# Fitting a minibinder to a peptidyl-prolyl isomerase

A binding site that combines a hydrophobic pocket with polar, glycine-rich loops poses a double problem. The pocket offers nonpolar surface to bury, while the loops expose backbone groups and charges that need new partners if they are taken away from water. The target here, a peptidyl-prolyl cis-trans isomerase from Actinomycetes, presented such a site to an 80-residue minibinder.

Target sequence: MATSGTVTFTLAMTGGDVTITGDRAKTPCTLNSFESLAEQKYFDGTKCHRLADSGMFMVQCGDPTGTGRGGPGYQFADELTGTETYPAGTVAMANSGPDTNGSQFFIVYGDTSLAPNYTVFGTVDAASLKVIEKMASEGHDDSWGDGTGKPKNAFEIKSVSSPRP

Starting binder sequence: DPEPEEGYAGPPMTDEQIKILMKKGRELLKEGDKERLEELRLNLVYLKYYYKRLGDREKEAETAEHIKEFDEMIREVDAQ

A model of the two together, with the target as the first chain:
Amino acid sequence: MATSGTVTFTLAMTGGDVTITGDRAKTPCTLNSFESLAEQKYFDGTKCHRLADSGMFMVQCGDPTGTGRGGPGYQFADELTGTETYPAGTVAMANSGPDTNGSQFFIVYGDTSLAPNYTVFGTVDAASLKVIEKMASEGHDDSWGDGTGKPKNAFEIKSVSSPRP
Amino acid sequence: DPEPEEGYAGPPMTDEQIKILMKKGRELLKEGDKERLEELRLNLVYLKYYYKRLGDREKEAETAEHIKEFDEMIREVDAQ
Repeated sequence: MATSGTVTFTLAMTGGDVTITGDRAKTPCTLNSFESLAEQKYFDGTKCHRLADSGMFMVQCGDPTGTGRGGPGYQFADELTGTETYPAGTVAMANSGPDTNGSQFFIVYGDTSLAPNYTVFGTVDAASLKVIEKMASEGHDDSWGDGTGKPKNAFEIKSVSSPRP
Repeated sequence: DPEPEEGYAGPPMTDEQIKILMKKGRELLKEGDKERLEELRLNLVYLKYYYKRLGDREKEAETAEHIKEFDEMIREVDAQ
């Protein structure tokens, strides 16, 4: 498992490309899992299934079932320093408690205050944030009933590539 | 309520989002929409187990109380 170097993933999405950049020294196991799932085409055809656009500003993706409960059949440990913050541009793993990382991840696109319980494995650039903001701009269907729901303009991940030899 | 195995759709509901959910629950009770009440109750079950796994006993107990409130709403729909 690679433990150093920068890795870049380009998600070709309905509304444009989203480029995630990660640092293997910070989160080697998380990036290894994400890379493996990308190589398996696990994310291909999945839509982002949960949008928060008030109080918390993020879009959650990476579940082929679209229910918010799906995962890849394995879980792995958190890679946390205890000092994580979640400003716009942050890419982090969703989870259901300590050491329950699967395939779901979220991209923060506005001011978001969360406890440091979510492994930050990458960042996106300003162009990518505009793509995420475009998805968020039409709001959501309140399907979770808590002021979050499926984006009305949900983007599909068509493919995930890494420009690597 | 069995402990879910699947990954949770975190981050969890904030306190403000829980208030929105409880308000939505009361609207669904007035509409008699039992199926939708049960769907929202499940979101609280996931939240309860999130706090249990985190070791946050206070938040786990608060979430359990919200689940009881939804159970009451569901029973009230059945009584209508």

All structures and outcomes were computed, so each verdict came from a prediction rather than a laboratory measurement.

The starting binder met the target with an N-terminal loop and two helices. Each trial mutated the working design, meaning the best design up to that point, and was compared with it. Mutations were carried forward only when the modelled interface improved. Residues belong to the binder unless identified as the target's.

## Trial 1: Positions 5 and 17

With serine in place of Glu5 and tyrosine in place of Gln17, predicted affinity was far lower. Glu5, in the loop, had only grazed target Gln75, while Gln17, in helix 1, had rested against target Asp146. The variant could not be placed reliably on the target, so its contacts offered no explanation.

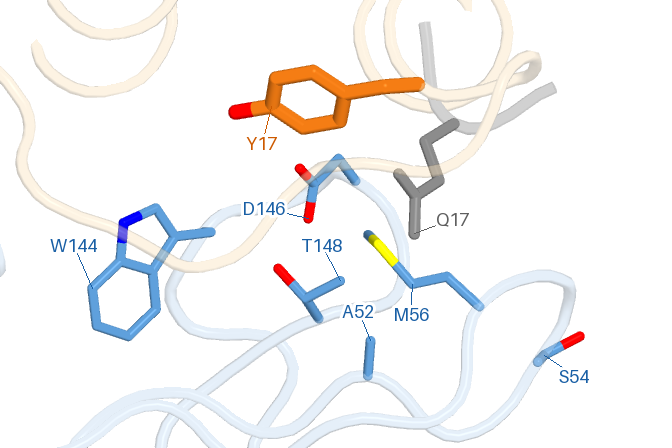
Tyrosine (orange) in place of Gln17 (gray), with the variant overlaid on the earlier design's pose near target Ser54, Met56 and Asp146 (blue). Each close-up shows one of several predicted models, with close polar atoms joined by dashes; some don't hold up in repeat predictions, and the text doesn't count them.

## Trial 2: Position 9

Tyrosine in place of Ala9 left predicted affinity about the same. This loop residue kept its backbone hydrogen bond with target Gly68, added bonds to target Gln60 and Gln75, and lay against target Arg69, Ala94, Asn95 and Gln104. However, Tyr46 lost its hold on target Arg69, so gains and losses may have cancelled.

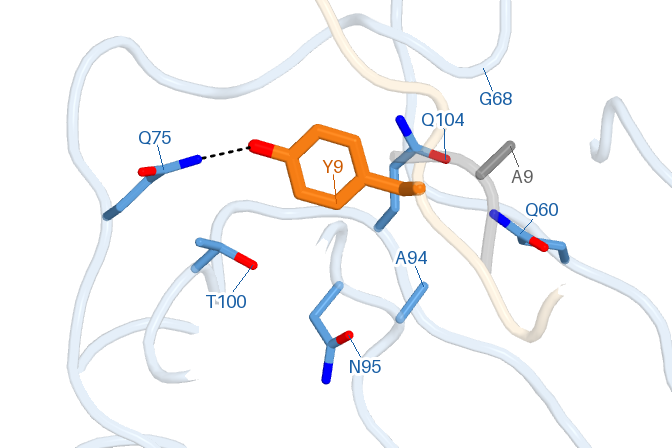
Tyrosine in place of Ala9, among target Gln60, Gly68, Gln75 and Gln104.

## Trial 3: Position 8

The modelled interface improved with proline in place of Tyr8. The tyrosine had only skimmed the target, whereas proline settled against target Gly68 and Arg69. Its ring restricts backbone rotation and may have steadied the binder's loop, outweighing a hydrogen bond lost between Arg53 and the side chain of target Ser96. Pro8 entered the working design.

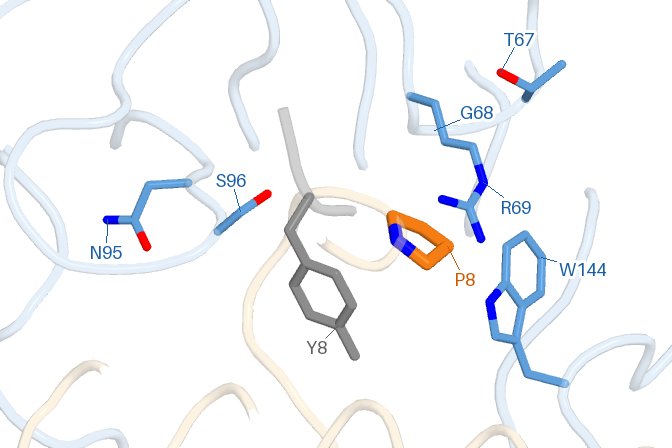
Proline in place of Tyr8, beside target Gly68 and Arg69.

## Trial 4: Positions 17 and 20

Isoleucine in place of Gln17, together with lysine in place of Ile20, made the modelled interface deteriorate sharply. In the working design, Gln17 had hydrogen-bonded to the backbone of target Ser54 and touched target Met56, while Ile20 had reached target Gly147. Both new helix 1 residues retained contact only with target Asp146. An isoleucine side chain cannot hydrogen-bond, and lysine brings charge to a formerly nonpolar position, so either could have been costly.

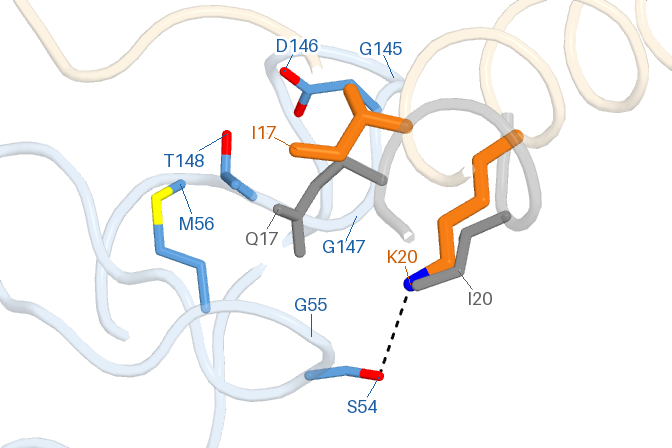
Isoleucine in place of Gln17 and lysine in place of Ile20, near target Ser54, Met56, Asp146 and Gly147.

## Trial 5: Position 46

Aspartate in place of Tyr46 made little difference to predicted affinity. At this helix 2 position, a hydrogen bond to target Arg69 became a salt bridge. Pairing charges costs both groups some hydration, which may explain why the exchange brought no clear gain.

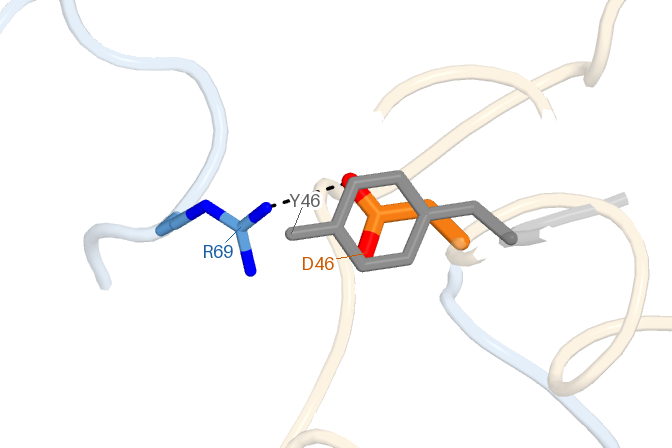
Aspartate in place of Tyr46, with target Arg69.

## Trial 6: Positions 21 and 46

Predicted affinity was much lower with tyrosine in place of Leu21 and glutamate in place of Tyr46. Tyr21, in helix 1, still met target Gly145 and Asp146, and Glu46 formed a salt bridge with target Arg69. However, Ile20, Leu40 and Asn43 lost contacts along the target's Trp144–Gly147 loop. Since an acid at position 46 had been tolerated, the bulky ring at 21 was the likelier cause, although it was not tested alone.

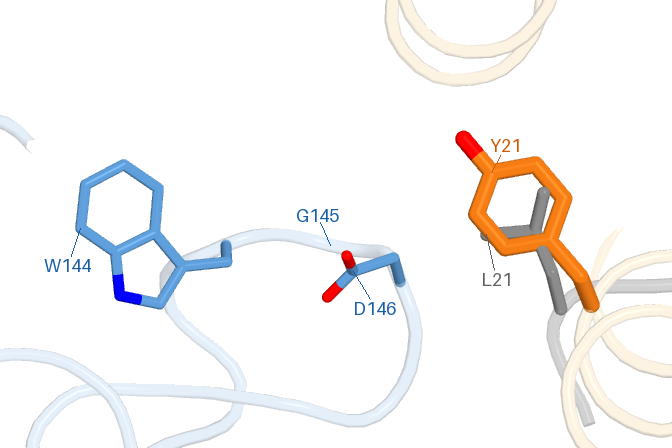
Tyrosine in place of Leu21, beside target Trp144, Gly145 and Asp146.

## Trial 7: Positions 50 and 54

Histidine in place of Tyr50 and alanine in place of Leu54 lowered predicted affinity. Tyr50 had covered target Ser96 and Gly97 and hydrogen-bonded to target Tyr118, while Leu54 had leaned on target Pro98. Both smaller replacements made only glancing contact, suggesting that this part of helix 2 needed more bulk to reach the target.

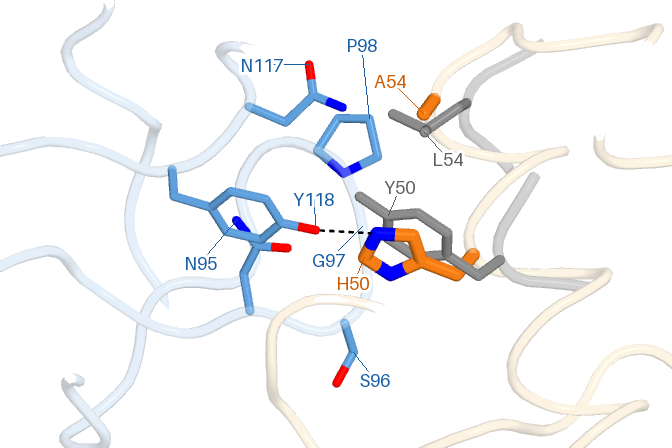
Histidine in place of Tyr50 and alanine in place of Leu54, near target Ser96, Gly97, Pro98 and Tyr118.

## Trial 8: Positions 7 and 46

With aspartate in place of Gly7 and glycine in place of Tyr46, the modelled interface was about as good as before. Position 7 remained at the fringe of the site. The hydrogen bond from position 46 to target Arg69 disappeared, but Glu6 moved against that arginine and Gln17 gained a bond to target Thr148. Either Tyr46 contributed little or these changes compensated for it.

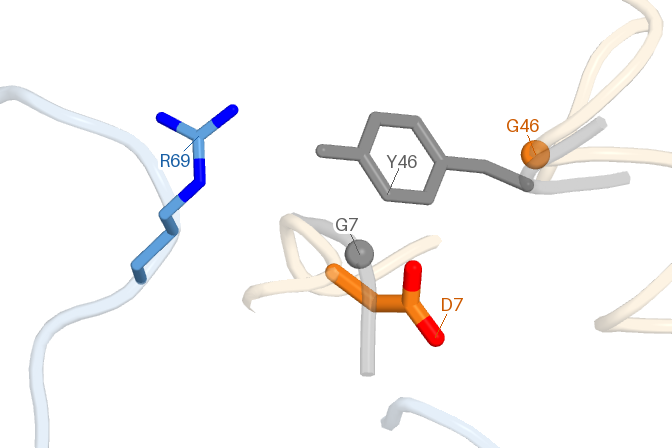
Aspartate in place of Gly7 and glycine in place of Tyr46, with target Arg69.

## Trial 9: Positions 8 and 50

Restoring tyrosine in place of Pro8, with phenylalanine in place of Tyr50, left predicted affinity essentially level. Tyr8 touched target Arg69 but lost close contact with target Gly68. Phe50, lacking a hydroxyl, gave up the bond to target Tyr118 yet still covered target Ser96 and Gly97. The ring may therefore have mattered more than the hydroxyl, although the mutations could have masked each other. The working design kept Pro8 and Tyr50.

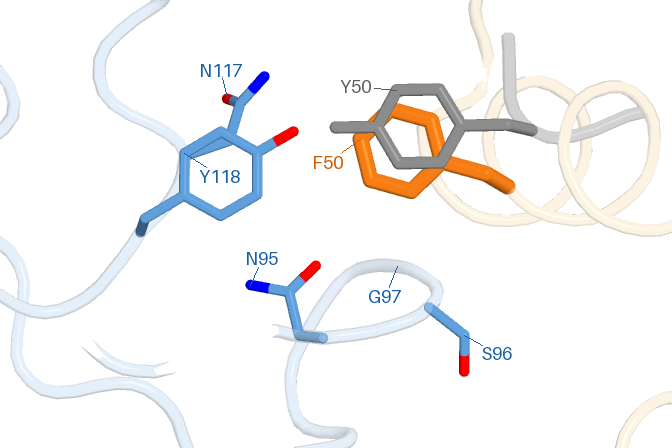
Phenylalanine in place of Tyr50, beside target Ser96, Gly97 and Tyr118.

## Trial 10: Positions 43 and 53

The modelled interface deteriorated with glutamate in place of Asn43 and tryptophan in place of Arg53. These helix 2 residues had hydrogen-bonded to the target's backbone at Trp144 and Ser96, respectively, and neither bond survived. Glu43 scarcely reached target Trp144, and Trp53 lay against target Pro98 instead. Glutamate lacks asparagine's donor group and tryptophan lacks arginine's flexible reach, so both were plausible causes.

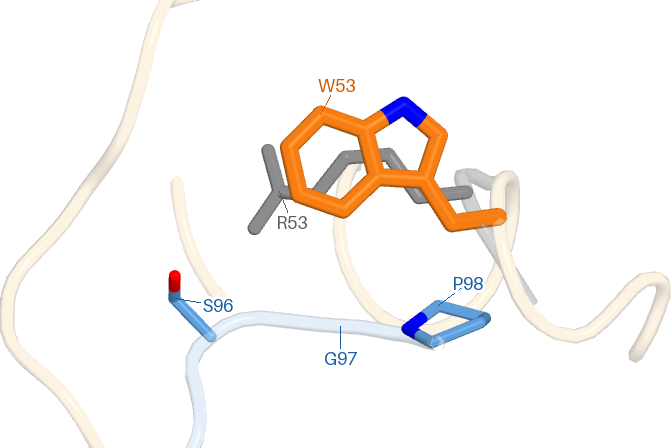
Tryptophan in place of Arg53, near target Ser96, Gly97 and Pro98.

## Trial 11: Positions 21 and 40

Asparagine in place of Leu21 and alanine in place of Leu40 gave far lower predicted affinity. The leucines, one from each helix, had converged on target Gly145. Asn21 only brushed that loop, Ala40 made no lasting contact, and Gln17 and Ile20 also came away from target Asp146. Glycine leaves the backbone open to close packing, and the shorter side chains probably removed the nonpolar surface on which it rested.

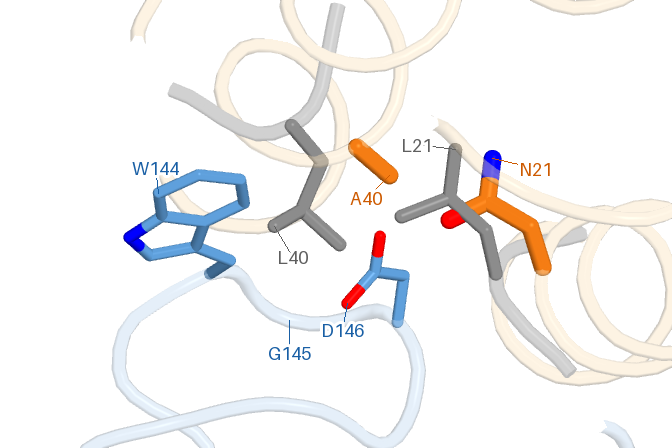
Asparagine in place of Leu21 and alanine in place of Leu40, with target Trp144, Gly145 and Asp146.

## Trial 12: Position 20

Predicted affinity was lower with alanine in place of Ile20. The isoleucine had lain against target Asp146 and Gly147, but alanine made no consistent contact, and Leu21 also parted from target Gly145. This single mutation isolated a contribution from Ile20, probably through both its own packing and support for its neighbor.

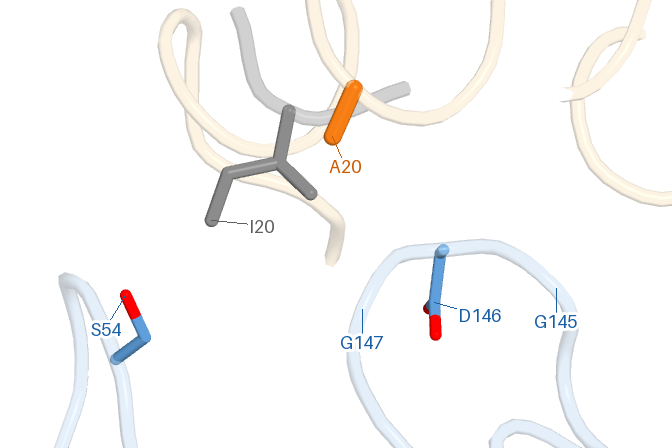
Alanine in place of Ile20, near target Gly145, Asp146 and Gly147.

## Trial 13: Positions 16 and 54

Aspartate in place of Glu16 and valine in place of Leu54 produced no clear change in predicted affinity. The shorter acid in helix 1 lost contact with target Gly55, which suggested that this contact was dispensable. Valine, unlike the earlier alanine, was still large enough to sit against target Pro98.

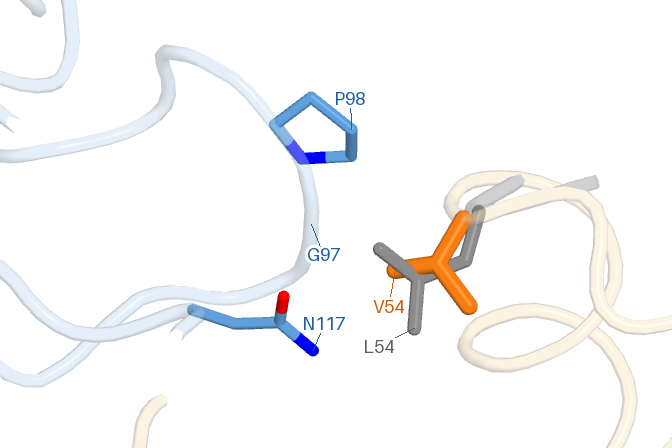
Valine in place of Leu54, beside target Gly97, Pro98 and Asn117.

## Trial 14: Positions 11 and 13

With isoleucine in place of Pro11 and leucine in place of Met13, predicted affinity hardly moved. Pro11 had occupied the pocket lined by target Met56, Phe106 and Leu114, with its backbone hydrogen-bonded to target Arg50. Ile11 rested only against that arginine, and Leu13 had a weaker contact with target Asp146 than methionine had. The contacts did not explain why these losses were tolerated.

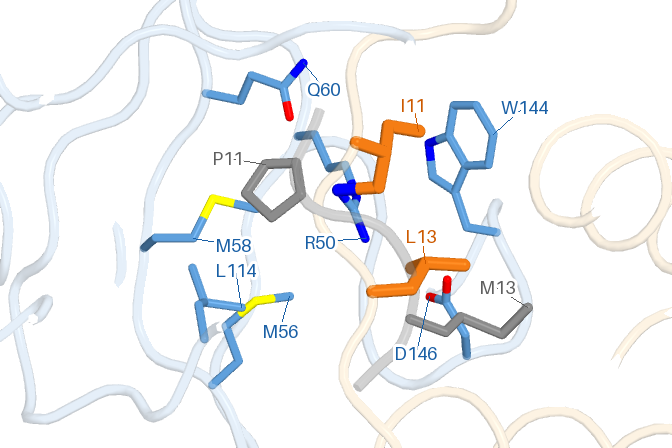
Isoleucine in place of Pro11 and leucine in place of Met13, near target Arg50, Met56, Leu114 and Asp146.

## Trial 15: Positions 11 and 42

Isoleucine in place of Pro11, now with glutamate in place of Leu42, gave higher predicted affinity. This time Ile11 preserved the proline's backbone bond and pocket contacts and also reached target Met58 and Tyr118, surroundings that suit a branched hydrocarbon. Glu42, in helix 2, came just within reach of target Arg69 and may have added some electrostatic attraction where leucine had made no regular contact. Neither mutation could be credited alone, and both joined the working design.

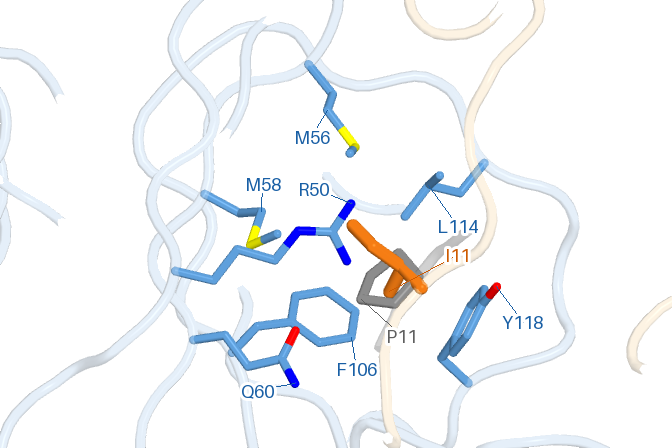
Isoleucine in place of Pro11, among target Arg50, Met56, Met58, Phe106, Leu114 and Tyr118.

## Trial 16: Positions 53 and 54

Leucine in place of Arg53 and isoleucine in place of Leu54 caused the modelled interface to deteriorate. Leu53 could not reproduce arginine's hydrogen bond to the backbone of target Ser96. Ile54 stayed against target Pro98 but lost target Asn117. As in trial 10, the result was consistent with a useful bond from Arg53, without isolating it.

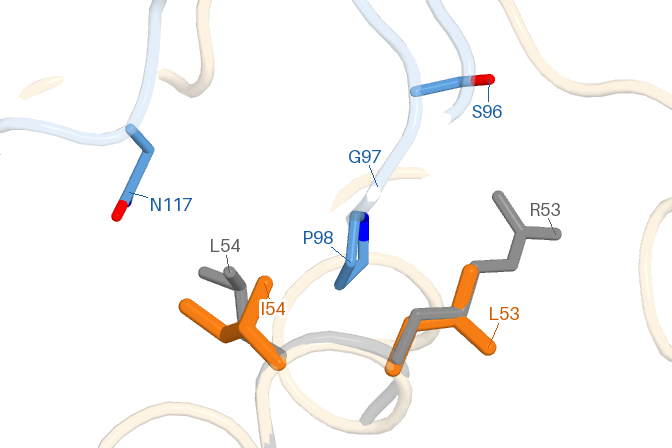
Leucine in place of Arg53 and isoleucine in place of Leu54, near target Ser96, Pro98 and Asn117.

## Trial 17: Position 21

Phenylalanine in place of Leu21 lowered predicted affinity. The ring still met target Gly145 and Asp146, but Gln17 lost its contacts with target Ser54 and Asp146, and Ile20 separated from target Gly147. Like tyrosine before it, phenylalanine seemed to keep its own contacts at its neighbors' expense, suggesting that shape mattered here as well as hydrophobicity.

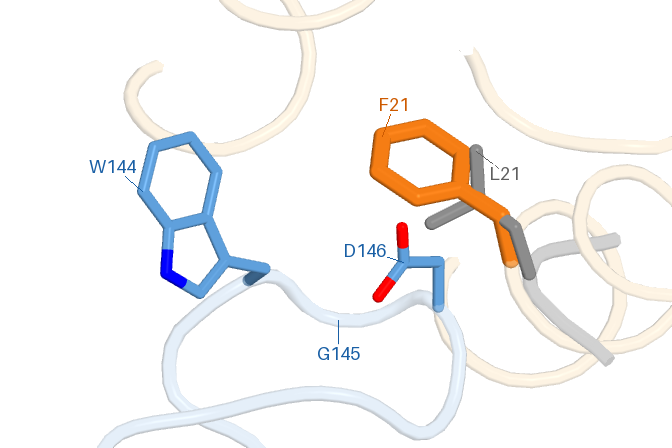
Phenylalanine in place of Leu21, beside target Trp144, Gly145 and Asp146.

## Trial 18: Positions 7 and 12

With leucine in place of Gly7 and glutamate in place of Pro12, the modelled interface improved. Leu7 merely grazed target Ser96. Pro12 had simply rested on target Tyr118, whereas Glu12 also hydrogen-bonded to it through both backbone and side chain, bonded to the backbone of target Ala115 and touched target Leu114. Replacing proline frees a backbone NH, and glutamate adds an acceptor group, so Glu12 was the likelier contributor, although it was not tested alone. Both mutations were kept.

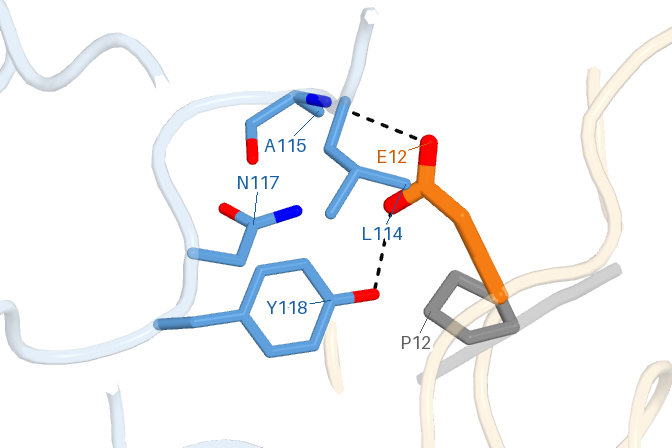
Glutamate in place of Pro12, with target Leu114, Ala115 and Tyr118.

## What the target wants from a binder

The best design overall came from trial 18. It differed from the start by Leu7, Pro8, Ile11, Glu12 and Glu42, its interface was modelled with confidence, and its predicted affinity was far higher.

Final binder sequence: DPEPEELPAGIEMTDEQIKILMKKGRELLKEGDKERLEELRENLVYLKYYYKRLGDREKEAETAEHIKEFDEMIREVDAQ

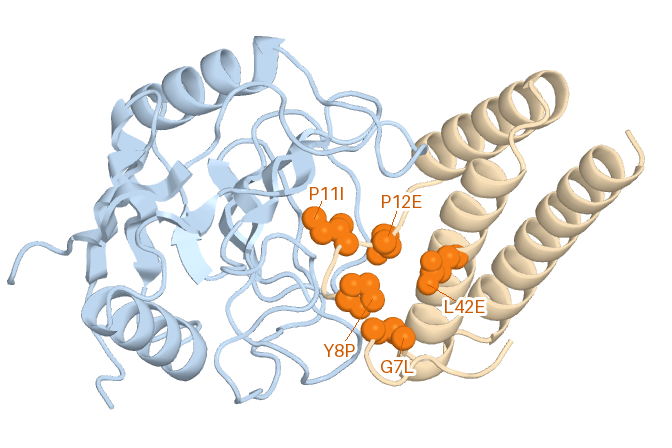
The final complex, with the target in pale blue, the binder in pale orange and side chains that differ from the start as orange spheres.

In the binder's loop, the predictions favored backbone hydrogen bonds from positions 9 and 10 to target Gln60, Gly68 and Asn95, preceded by proline at 8. They also favored a nonpolar side chain at 11 in the pocket and glutamate at 12 beside target Tyr118, although Ile11 and Glu12 each arrived with another mutation.

Against the target's Trp144–Gly147 loop, they favored medium-sized aliphatic side chains at 20, 21 and 40, with glutamine at 17 bonding to target backbone. Against the target's Ser96–Pro98 loop, they favored a six-membered aromatic ring at 50, a long hydrogen-bond donor at 53, and leucine or valine at 54. Positions 16 and 46 appeared more forgiving, and a salt bridge from 46 offered no predicted advantage.

The clearest changes to avoid, each tested alone, were trimming Ile20 to alanine and enlarging Leu21 to phenylalanine. Paired mutations also suggested that the predictions disfavored shrinking the side chains at 21 and 40, or at 50 and 54, and removing the groups at 17, 43 and 53 that could hydrogen-bond to the target's backbone.